# Shaping a nanobody to a strand-rich surface

The surface this nanobody covers is made mostly of β-strands and their adjoining loops. It belongs to a gamma-butyrobetaine hydroxylase-like N-terminal domain-containing protein from Planctomycetota. Every structure and effect described here comes from prediction, and no binding has been measured.

Target sequence: MKTPANIRVHKDDGILELVWADDDVSQIPFRAIRQDCRCAACVDEFTGRQVLDKESVPETIAPEDVSLTGNYALKIRWSDSHDSGLFTWDHLRSIADRLGESASAT

Starting nanobody: QVQLVESGGGLVQPGGSLRLSCAASRSLSIFYEVGWYRQAPGKERESVASHIFFRPPEYADSVKGRFTISRDNAKNTVYLQMNSLKPEDTAVYYCTTRGFLSSRYSWGQGTQVTVSS

Computed backbone of the complex, before any changes:
């Protein structure tokens, strides 16, 4: 599992920036991260289906608290009061890769 | 608000060693950056050591190879190991931290280090 070399929270731009140990840089909109939350409130643990209505996430969603969980994840409390969000480095990279693939396809 | 309490300062002979401690009132996991600054009489405050989570620590040129910043997450404590101390290291040393969302640093009250024969 790659850890980031740096993490920058750009609240004015609505972006989480991750500088990876291999010099890759990911810039992930806050909304994309919040919409892909995998906690038990957002994903049904028995069926694996997303319970979160992605369209209910405001365009203005932002982190209100950020901390490290061990050396493997970020914990984020969101401006919609959602505070069970735990995002591993692999999860954040997968979001970034998916967004890059979408941008390329247009 | 984070409270920071430094300890371990004192009087030491040139060539000696001291270990400064900085006890934080909250988990170190909330900090993007921890660091140490110092201020000698009549001088501006200067960065001595800085550590951003998984990155290598960074040091002022004047202390490289002599000083080591570290942390103990279980004790919520940041350390500065100071070896081969010189009279020019005489200063008040301040522990600093900042979170991932804040541009504002939290500061301790400082601890005096005096290197003198």
């Amino acid at each position: 599992m790659k850890t980031p070399a740096n993490i920058r929270v750009h609240k004015d731009d609505g972006i989480l920036e991750l500088v990876w140990a291999d010099d890759d840089v990911s810039q992930i909109p806050f909304r994309a991260i919040r919409q892909d939350c995998r906690c038990a409130a957002c994903v049904d643990e028995f069926t694996g289906r997303q319970v979160l209505d992605k369209e209910s996430v405001p365009e203005t969603i932002a982190p209100e608290d950020v901390s490290l969980t061990g050396n493997y994840a970020l914990k984020i409390r969101w401006s919609d009061s959602h505070d069970s969000g735990l995002f591993t480095w692999d999860h954040l990279r997968s979001i970034a890769d998916r967004l890059g693939e979408s941008a390329s396809a247009t | 608000q984070v409270q920071l309490v430094e300890s371990g300062g004192g009087l030491v002979q040139p060539g000696g060693s001291l270990r400064l401690s900085c006890a934080a009132s909250r988990s170190l996991s909330i900090f993007y950056e921890v660091g140490w600054y110092r201020q000698a009489p009549g001088k501006e405050r200067e960065s001595v050591a800085s550590h951003i989570f998984f990155r290598p620590p960074e040091y002022a040129d004047s202390v490289k190879g002599r000083f080591t910043i570290s942390r103990d997450n279980a004790k919520n404590t940041v350390y500065l190991q100071m070896n081969s101390l010189k009279p020019e290291d005489t200063a008040v040393y301040y522990c600093t931290t900042r979170g991932f969302l804040s541009s504002r640093y939290s500061w301790g009250q400082g601890t005096q280090v005096t290197v003198s024969s």

Residues are numbered sequentially along each chain, without an antibody scheme. One stretch of the target, Thr3 to Val9, lies under the binder along with a second, Pro63 to Leu68, and nearby Asn71 and Trp89. The nanobody meets them with its three binding loops, CDR1, CDR2 and CDR3. Each variant is built from the current lead, initially the starting nanobody, and compared with it.

## 1. Phe53 to Tyr, Phe54 to Gly, Arg55 to Ser

These CDR2 swaps are expected to lower affinity for the target sharply. In the lead, Phe53 rests on target Ala5, Asn6, Ile7 and Leu68, Phe54 on target Pro4, Leu68, Asn71 and Trp89, and Arg55 on target Ala5. The variant cannot be placed reliably. Glycine removes a whole ring from a largely nonpolar patch, a plausible cause, though the other swaps may contribute.

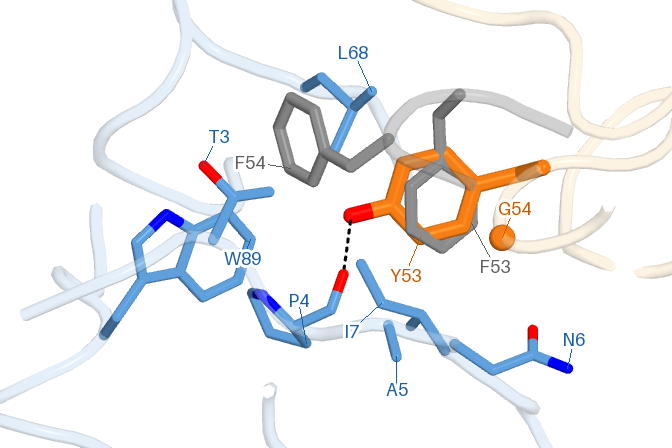
Phe53 to Tyr and Phe54 to Gly near target Pro4, Ile7, Leu68 and Trp89, with old side chains gray, new ones orange and target residues blue. The close-ups each come from a single predicted structure, whose polar contacts are dashed; a bond that most other predictions lack is treated as absent in the text.

## 2. Phe54 to Gln, Phe100 to Tyr, Leu101 to Val

This variant is predicted to bind the target far worse. In the lead's CDR3, Phe100 covers target Ile7, Val66 and Leu68, while Leu101 lies against target Val9 and Pro63 through Val66. No dependable complex emerges. Adding polarity at 54 and 100 while shortening 101 may weaken both loops' hydrophobic contacts.

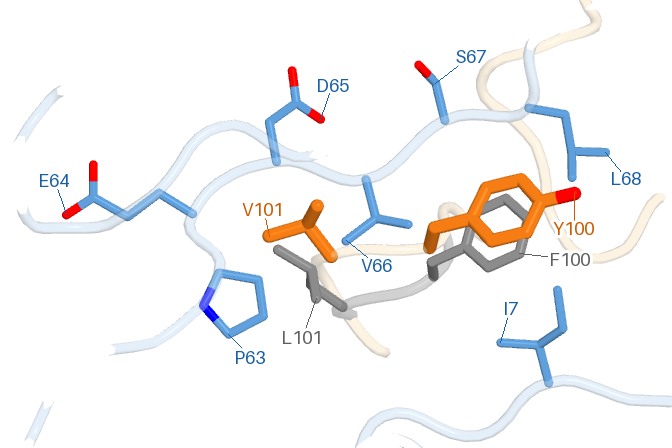
Phe100 to Tyr and Leu101 to Val, overlaid on the lead's pose near target Ile7, Val66 and Leu68.

## 3. Phe53 to Tyr, Phe54 to Gln, Phe100 to Tyr, Leu101 to Ile

Once these swaps enter CDR2 and CDR3, the modelled interaction weakens greatly. Isoleucine keeps position 101 nonpolar, but every phenylalanine touching target Leu68 gives way to a more polar residue. Burying hydroxyl or amide groups without hydrogen-bond partners is costly, which could explain why the model finds no clear fit.

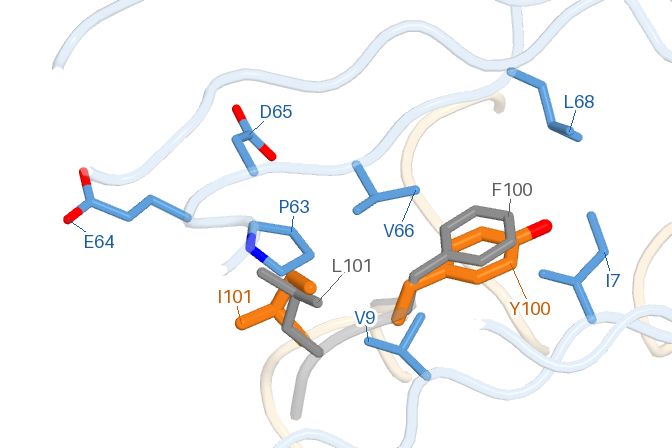
Leu101 to Ile and Phe100 to Tyr, overlaid on the lead's pose near target Val9, Val66 and Leu68.

## 4. Phe53 to Ile, Phe100 to Thr

For predicted binding, this pair is strongly detrimental. Both original rings touch target Ile7 and Leu68, and with smaller, branched replacements the binder's position becomes uncertain. Threonine is probably too short and polar to cover what Phe100 does, although its effect is not isolated.

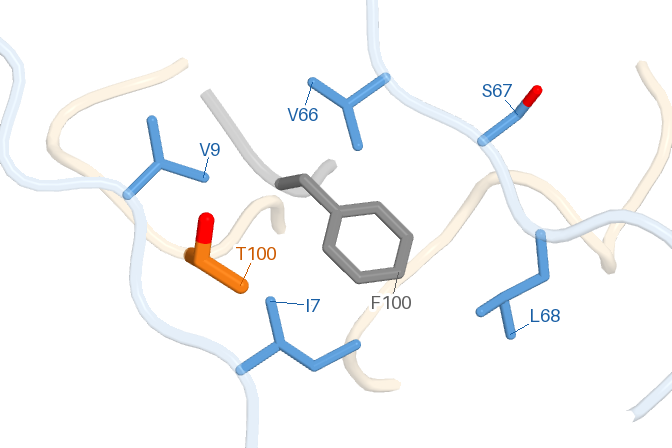
Phe100 to Thr, overlaid on the lead's pose near target Ile7, Val66 and Leu68.

## 5. Phe53 to Leu, Leu101 to Asn

Judged against the current lead, this variant's computed hold is much looser, and no trustworthy arrangement results. Position 53 stays hydrophobic, but asparagine brings an amide to where leucine meets target Val9 and Val66. That mismatch is a reasonable suspect.

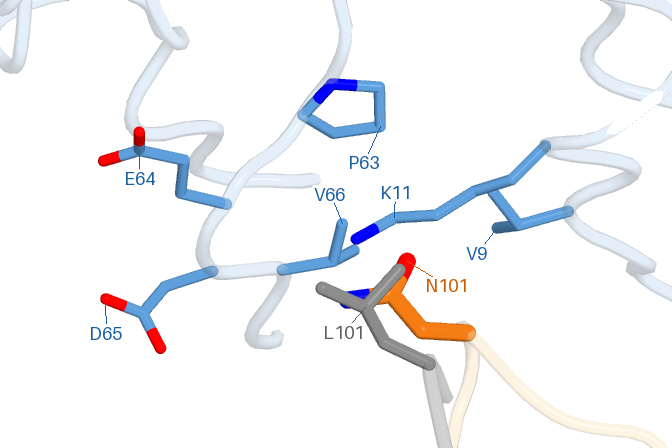
Leu101 to Asn beside target Val9, Pro63 and Val66.

## 6. Ser29 to Arg, Tyr32 to Trp, Arg55 to Asn

These swaps are expected to reduce affinity greatly. In the lead's CDR1, Ser29 forms a backbone-to-backbone hydrogen bond with target Leu68, and Tyr32 touches and hydrogen-bonds to target Asn6. Larger side chains may crowd these sites, while asparagine shortens the reach of position 55 toward target Ala5. The complex is too uncertain to tell which matters.

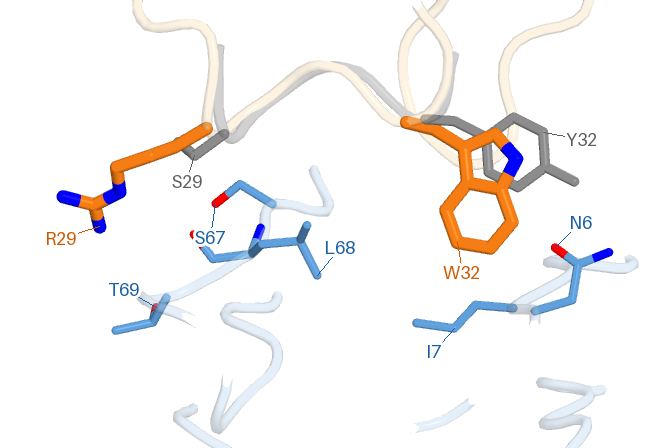
Ser29 to Arg and Tyr32 to Trp, overlaid on the lead's pose near target Asn6 and Leu68.

## 7. Ile30 to Val, Phe53 to Val

This variant is predicted to bind better, and it becomes the current lead. Position 30 in CDR1 only grazes target Val66 and Ser67, before and after. Val53 retains just target Leu68 from the old ring's contacts, but binder Phe54 now reaches target Ala5 and Ile7, and binder Arg26 forms a salt bridge with target Asp65.

In exchange, the binder loses packing between its Tyr32 and target Asn6, its Phe54 and target Asn71, and its Arg55 and target Ala5. The smaller residue at 53 may let the neighbouring ring settle more closely, though the two swaps share the credit.

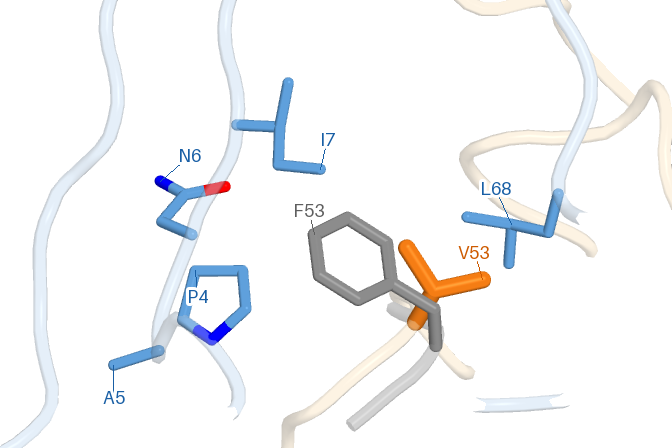
Phe53 to Val near target Ala5, Asn6, Ile7 and Leu68.

## 8. Ser29 to Asn, Leu101 to Asp

With these swaps introduced, the modelled interaction weakens severely, leaving no reliable placement. In this lead, Leu101 makes a backbone hydrogen bond to target Lys11 alongside its packing. Aspartate puts a negative charge near target Glu64 and Asp65, where repulsion is plausible. Asparagine may also disturb the binder's backbone bond to target Leu68.

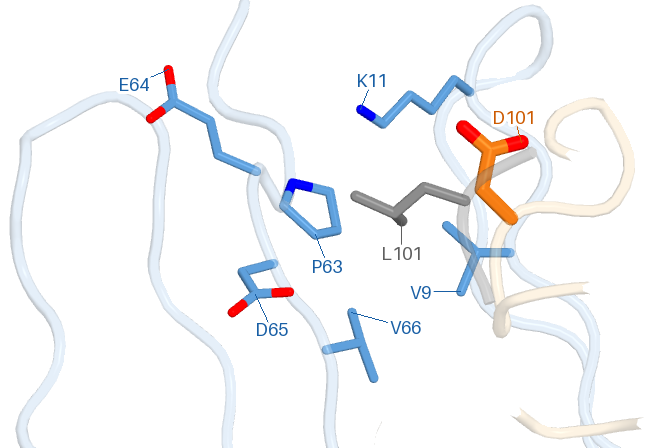
Leu101 to Asp near target Lys11, Glu64, Asp65 and Val66.

## 9. Val53 to Phe, Ser102 to Arg

For computed binding, these swaps are highly detrimental. The restored Phe53 touches target Ile7 and Leu68, while binder Phe54 loses target Ile7. Binder Tyr32 and Arg55 regain their packing on target Asn6 and Ala5, respectively.

This partial reversal suggests that the two rings compete for space. However, CDR3 position 102 has no lasting target contact as serine or arginine, and the contacts do not explain so large a drop.

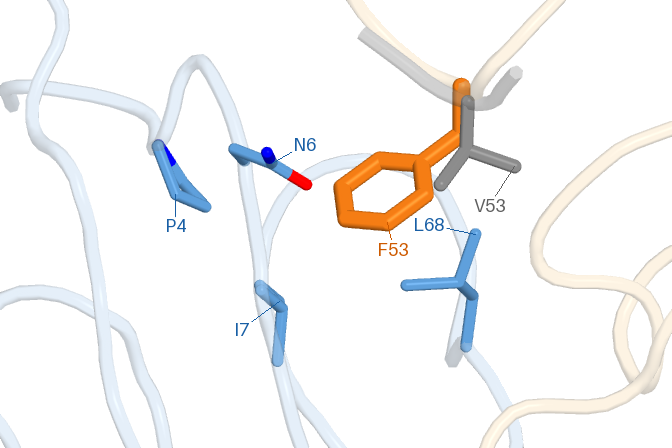
Val53 to Phe beside target Ile7 and Leu68.

## 10. Val30 to Ile, Tyr32 to Asp

Compared with the current lead, this CDR1 variant's predicted hold is far looser, with no well-defined complex. Isoleucine restores a residue that the starting design accommodates, so aspartate is the likelier cause. It removes the ring and may be too short to keep the hydrogen bond to target Asn6.

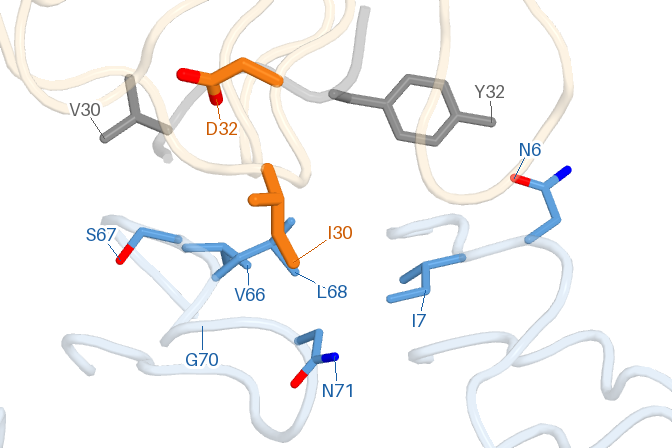
Val30 to Ile and Tyr32 to Asp, overlaid on the lead's pose near target Asn6, Val66 and Ser67.

## 11. Ser29 to Arg, Leu101 to Lys

This pair is expected to lower affinity steeply, and the binder finds no convincing position. Lysine might seem suited to target Glu64 and Asp65, but it also brings charge near target Lys11 and the nonpolar Val9 and Val66. Arginine may again crowd the backbone contact with target Leu68.

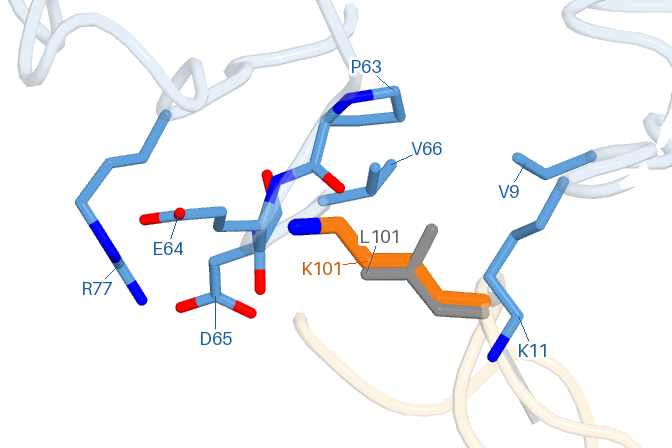
Leu101 to Lys, overlaid on the lead's pose near target Lys11, Glu64, Asp65 and Val66.

## 12. Arg26 to Ile, Tyr32 to Pro, Leu101 to Glu

This variant is predicted to bind worse. Ile26 loses the salt bridge to target Asp65, and Pro32 loses the hydrogen bond to target Asn6, merely brushing target Ile7. Glu101 abandons leucine's patch and lies against target Lys11, whose positive charge may accommodate it.

CDR2 contacts shift too. Binder Phe54 trades target Ala5 and Ile7 for Asn71, while binder Ile52 and Arg55 pick up target Asn6 and Ala5, respectively. These gains apparently fall short of the losses.

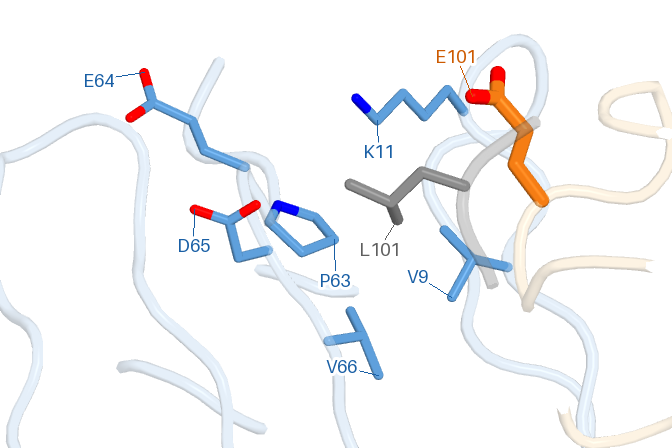
Leu101 to Glu near target Val9, Lys11 and Val66.

## 13. Phe54 to Met, Leu101 to Tyr

Once these swaps are made, the computed interaction weakens drastically and its geometry becomes uncertain. The lead's Phe54 spans target Thr3, Pro4, Ala5, Ile7, Leu68 and Trp89. Methionine is nonpolar but lacks that broad, rigid face, and tyrosine may be too bulky for leucine's place beside target Val66.

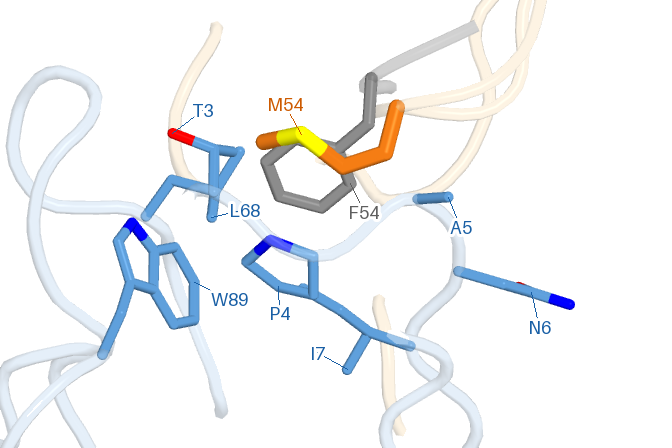
Phe54 to Met among target Pro4, Ile7, Leu68 and Trp89.

## 14. Ser29 to Gly, Val30 to Gly, Arg55 to Ser

For predicted binding, this combination is roughly neutral, and the lead is retained. Gly29 keeps the bond to target Leu68, which uses only backbone atoms, and Gly30 still skims target Val66 and Ser67. Ser55 gives up only a glancing contact with target Ala5 and Asn6. The three original side chains appear to contribute little in this lead.

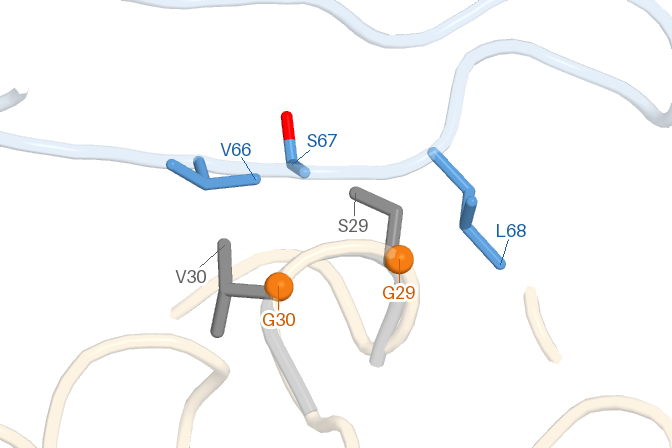
Ser29 to Gly and Val30 to Gly beside target Val66, Ser67 and Leu68.

## 15. Ser29 to Asn, Phe100 to Tyr, Leu101 to Phe

Against the current lead, this variant's modelled hold is much looser, and no credible fit appears. Tyrosine adds a hydroxyl to the ring covering target Val66 and Leu68, while phenylalanine enlarges its neighbour. CDR3 may tolerate neither, but Asn29 also occurs in poorly ranked variant 8 and could share the blame.

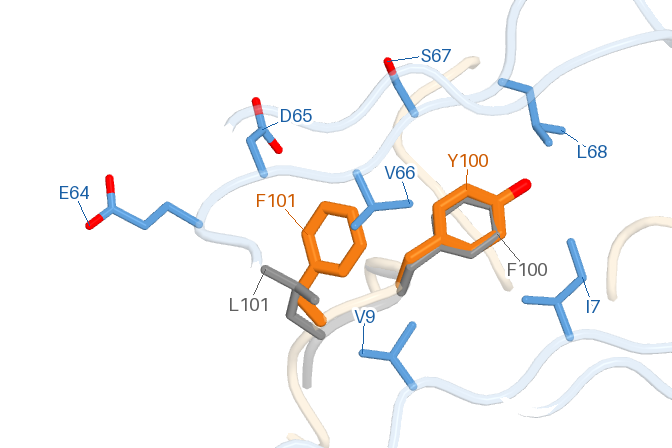
Leu101 to Phe and Phe100 to Tyr, overlaid on the lead's pose near target Val9, Val66 and Leu68.

## 16. Ser29 to Thr, Arg55 to Gln, Gly99 to Thr

These swaps are expected to raise affinity, and all pass into the new lead. Thr29 preserves the backbone bond and adds packing against target Leu68, plausibly through its extra methyl group. Gln55, like arginine, only brushes target Ala5 and Asn6, and CDR3 position 99 still makes no persistent target contact. Thr29 offers the most visible explanation, but it is not tested alone.

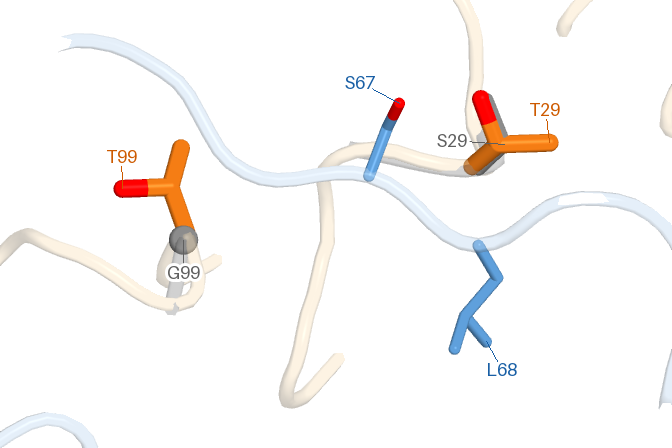
Ser29 to Thr and Gly99 to Thr, shown with target Ser67 and Leu68.

## 17. Phe54 to Tyr, Leu101 to Ile, Arg104 to Thr, Tyr105 to Leu

This variant is predicted to bind better and takes over as the current lead. Tyr54 keeps the ring against target Thr3, Pro4, Ile7, Leu68 and Trp89, dropping Ala5. Ile101 has a narrower footprint than leucine, on target Glu64 and Val66, while binder Phe100 gains target Ile7.

CDR3 positions 104 and 105 have no regular contact with the target before or after. Preserving an aromatic ring at 54 and an aliphatic chain at 101 seems compatible with this surface, but the contacts do not single out the source of the gain.

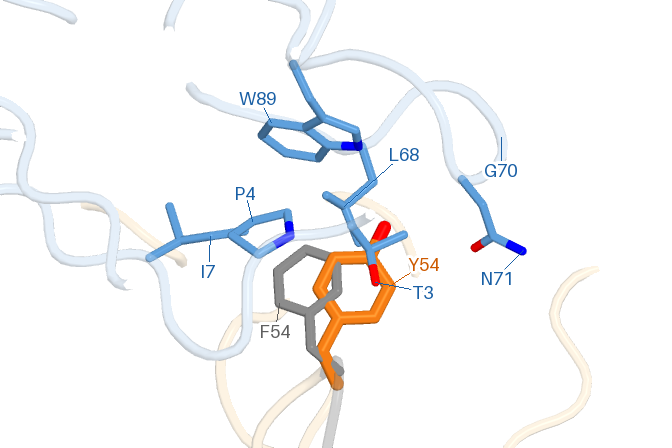
Phe54 to Tyr among target Thr3, Pro4, Ile7, Leu68 and Trp89.

## 18. Thr29 to Ser, Tyr54 to Leu

With these swaps in place, the modelled interaction weakens. Ser29 keeps the backbone bond but no longer packs against target Leu68. Leu54 retains target Pro4 and Ile7 and gains Ala5, yet loses Thr3, Leu68 and Trp89. Binder Phe100 picks up target Ser67. Both swaps uncover part of target Leu68, a likely reason for the decline.

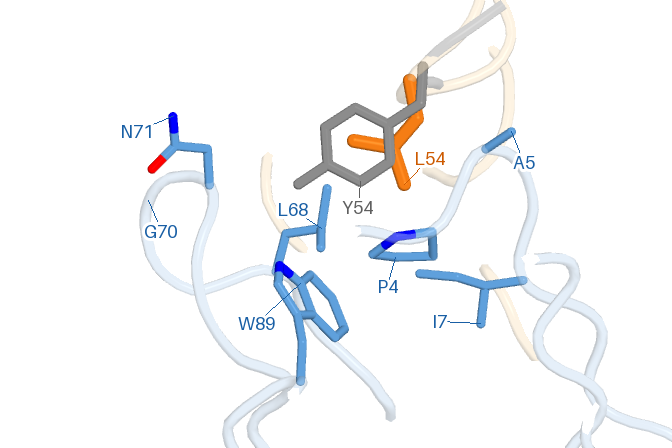
Tyr54 to Leu near target Pro4, Ile7, Leu68 and Trp89.

## 19. Arg26 to Gly, Thr29 to Ser, Tyr54 to His

For predicted binding, this combination is severely detrimental, and the complex cannot be modelled with confidence. Glycine cannot form the salt bridge to target Asp65, and serine lacks threonine's methyl group. Histidine, though aromatic, is smaller and more polar than tyrosine, so it probably suits the patch around target Leu68 and Trp89 less well.

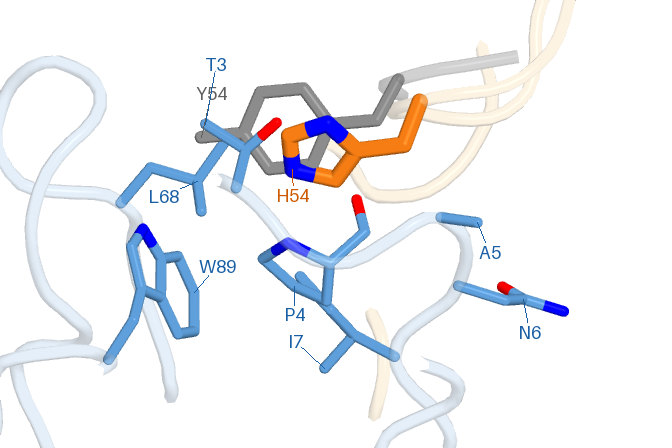
Tyr54 to His, overlaid on the lead's pose near target Pro4, Ile7, Leu68 and Trp89.

## What this target wants from a binder

The best design is variant 17, which also carries the swaps of variants 7 and 16. It is predicted to bind far better than the starting nanobody, with a confidently modelled interface.

Final nanobody: QVQLVESGGGLVQPGGSLRLSCAASRSLTVFYEVGWYRQAPGKERESVASHIVYQPPEYADSVKGRFTISRDNAKNTVYLQMNSLKPEDTAVYYCTTRTFISSTLSWGQGTQVTVSS

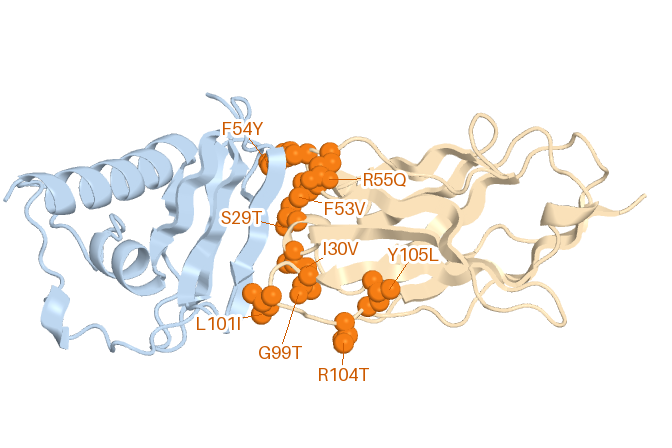
The whole final complex, with the target pale blue, the binder pale orange and side chains that differ from the start as orange spheres.

The predictions favor close hydrophobic coverage of target Ile7, Val66 and Leu68. On the binder, that means phenylalanine or tyrosine at 54, reaching target Pro4 and Trp89, with a compact valine beside it at 53. CDR3 does best with phenylalanine at 100 and leucine or isoleucine at 101. Position 29 suits a small residue, with threonine offering both the backbone bond and packing against target Leu68.

Polar contacts surround this core. Binder Arg26 pairs with target Asp65, binder Tyr32 hydrogen-bonds to target Asn6 and rests on target Arg8, and binder Gln55 hydrogen-bonds to the backbone of target Ala5. Positions 30 and 55 nevertheless appear to tolerate smaller residues.

The predictions disfavor arginine or asparagine at 29, replacing Tyr32 or Phe100, smaller or more polar substitutes for the ring at 54, and charged, polar or aromatic residues at 101. Because every variant combines swaps, these preferences are inferences from recurring patterns.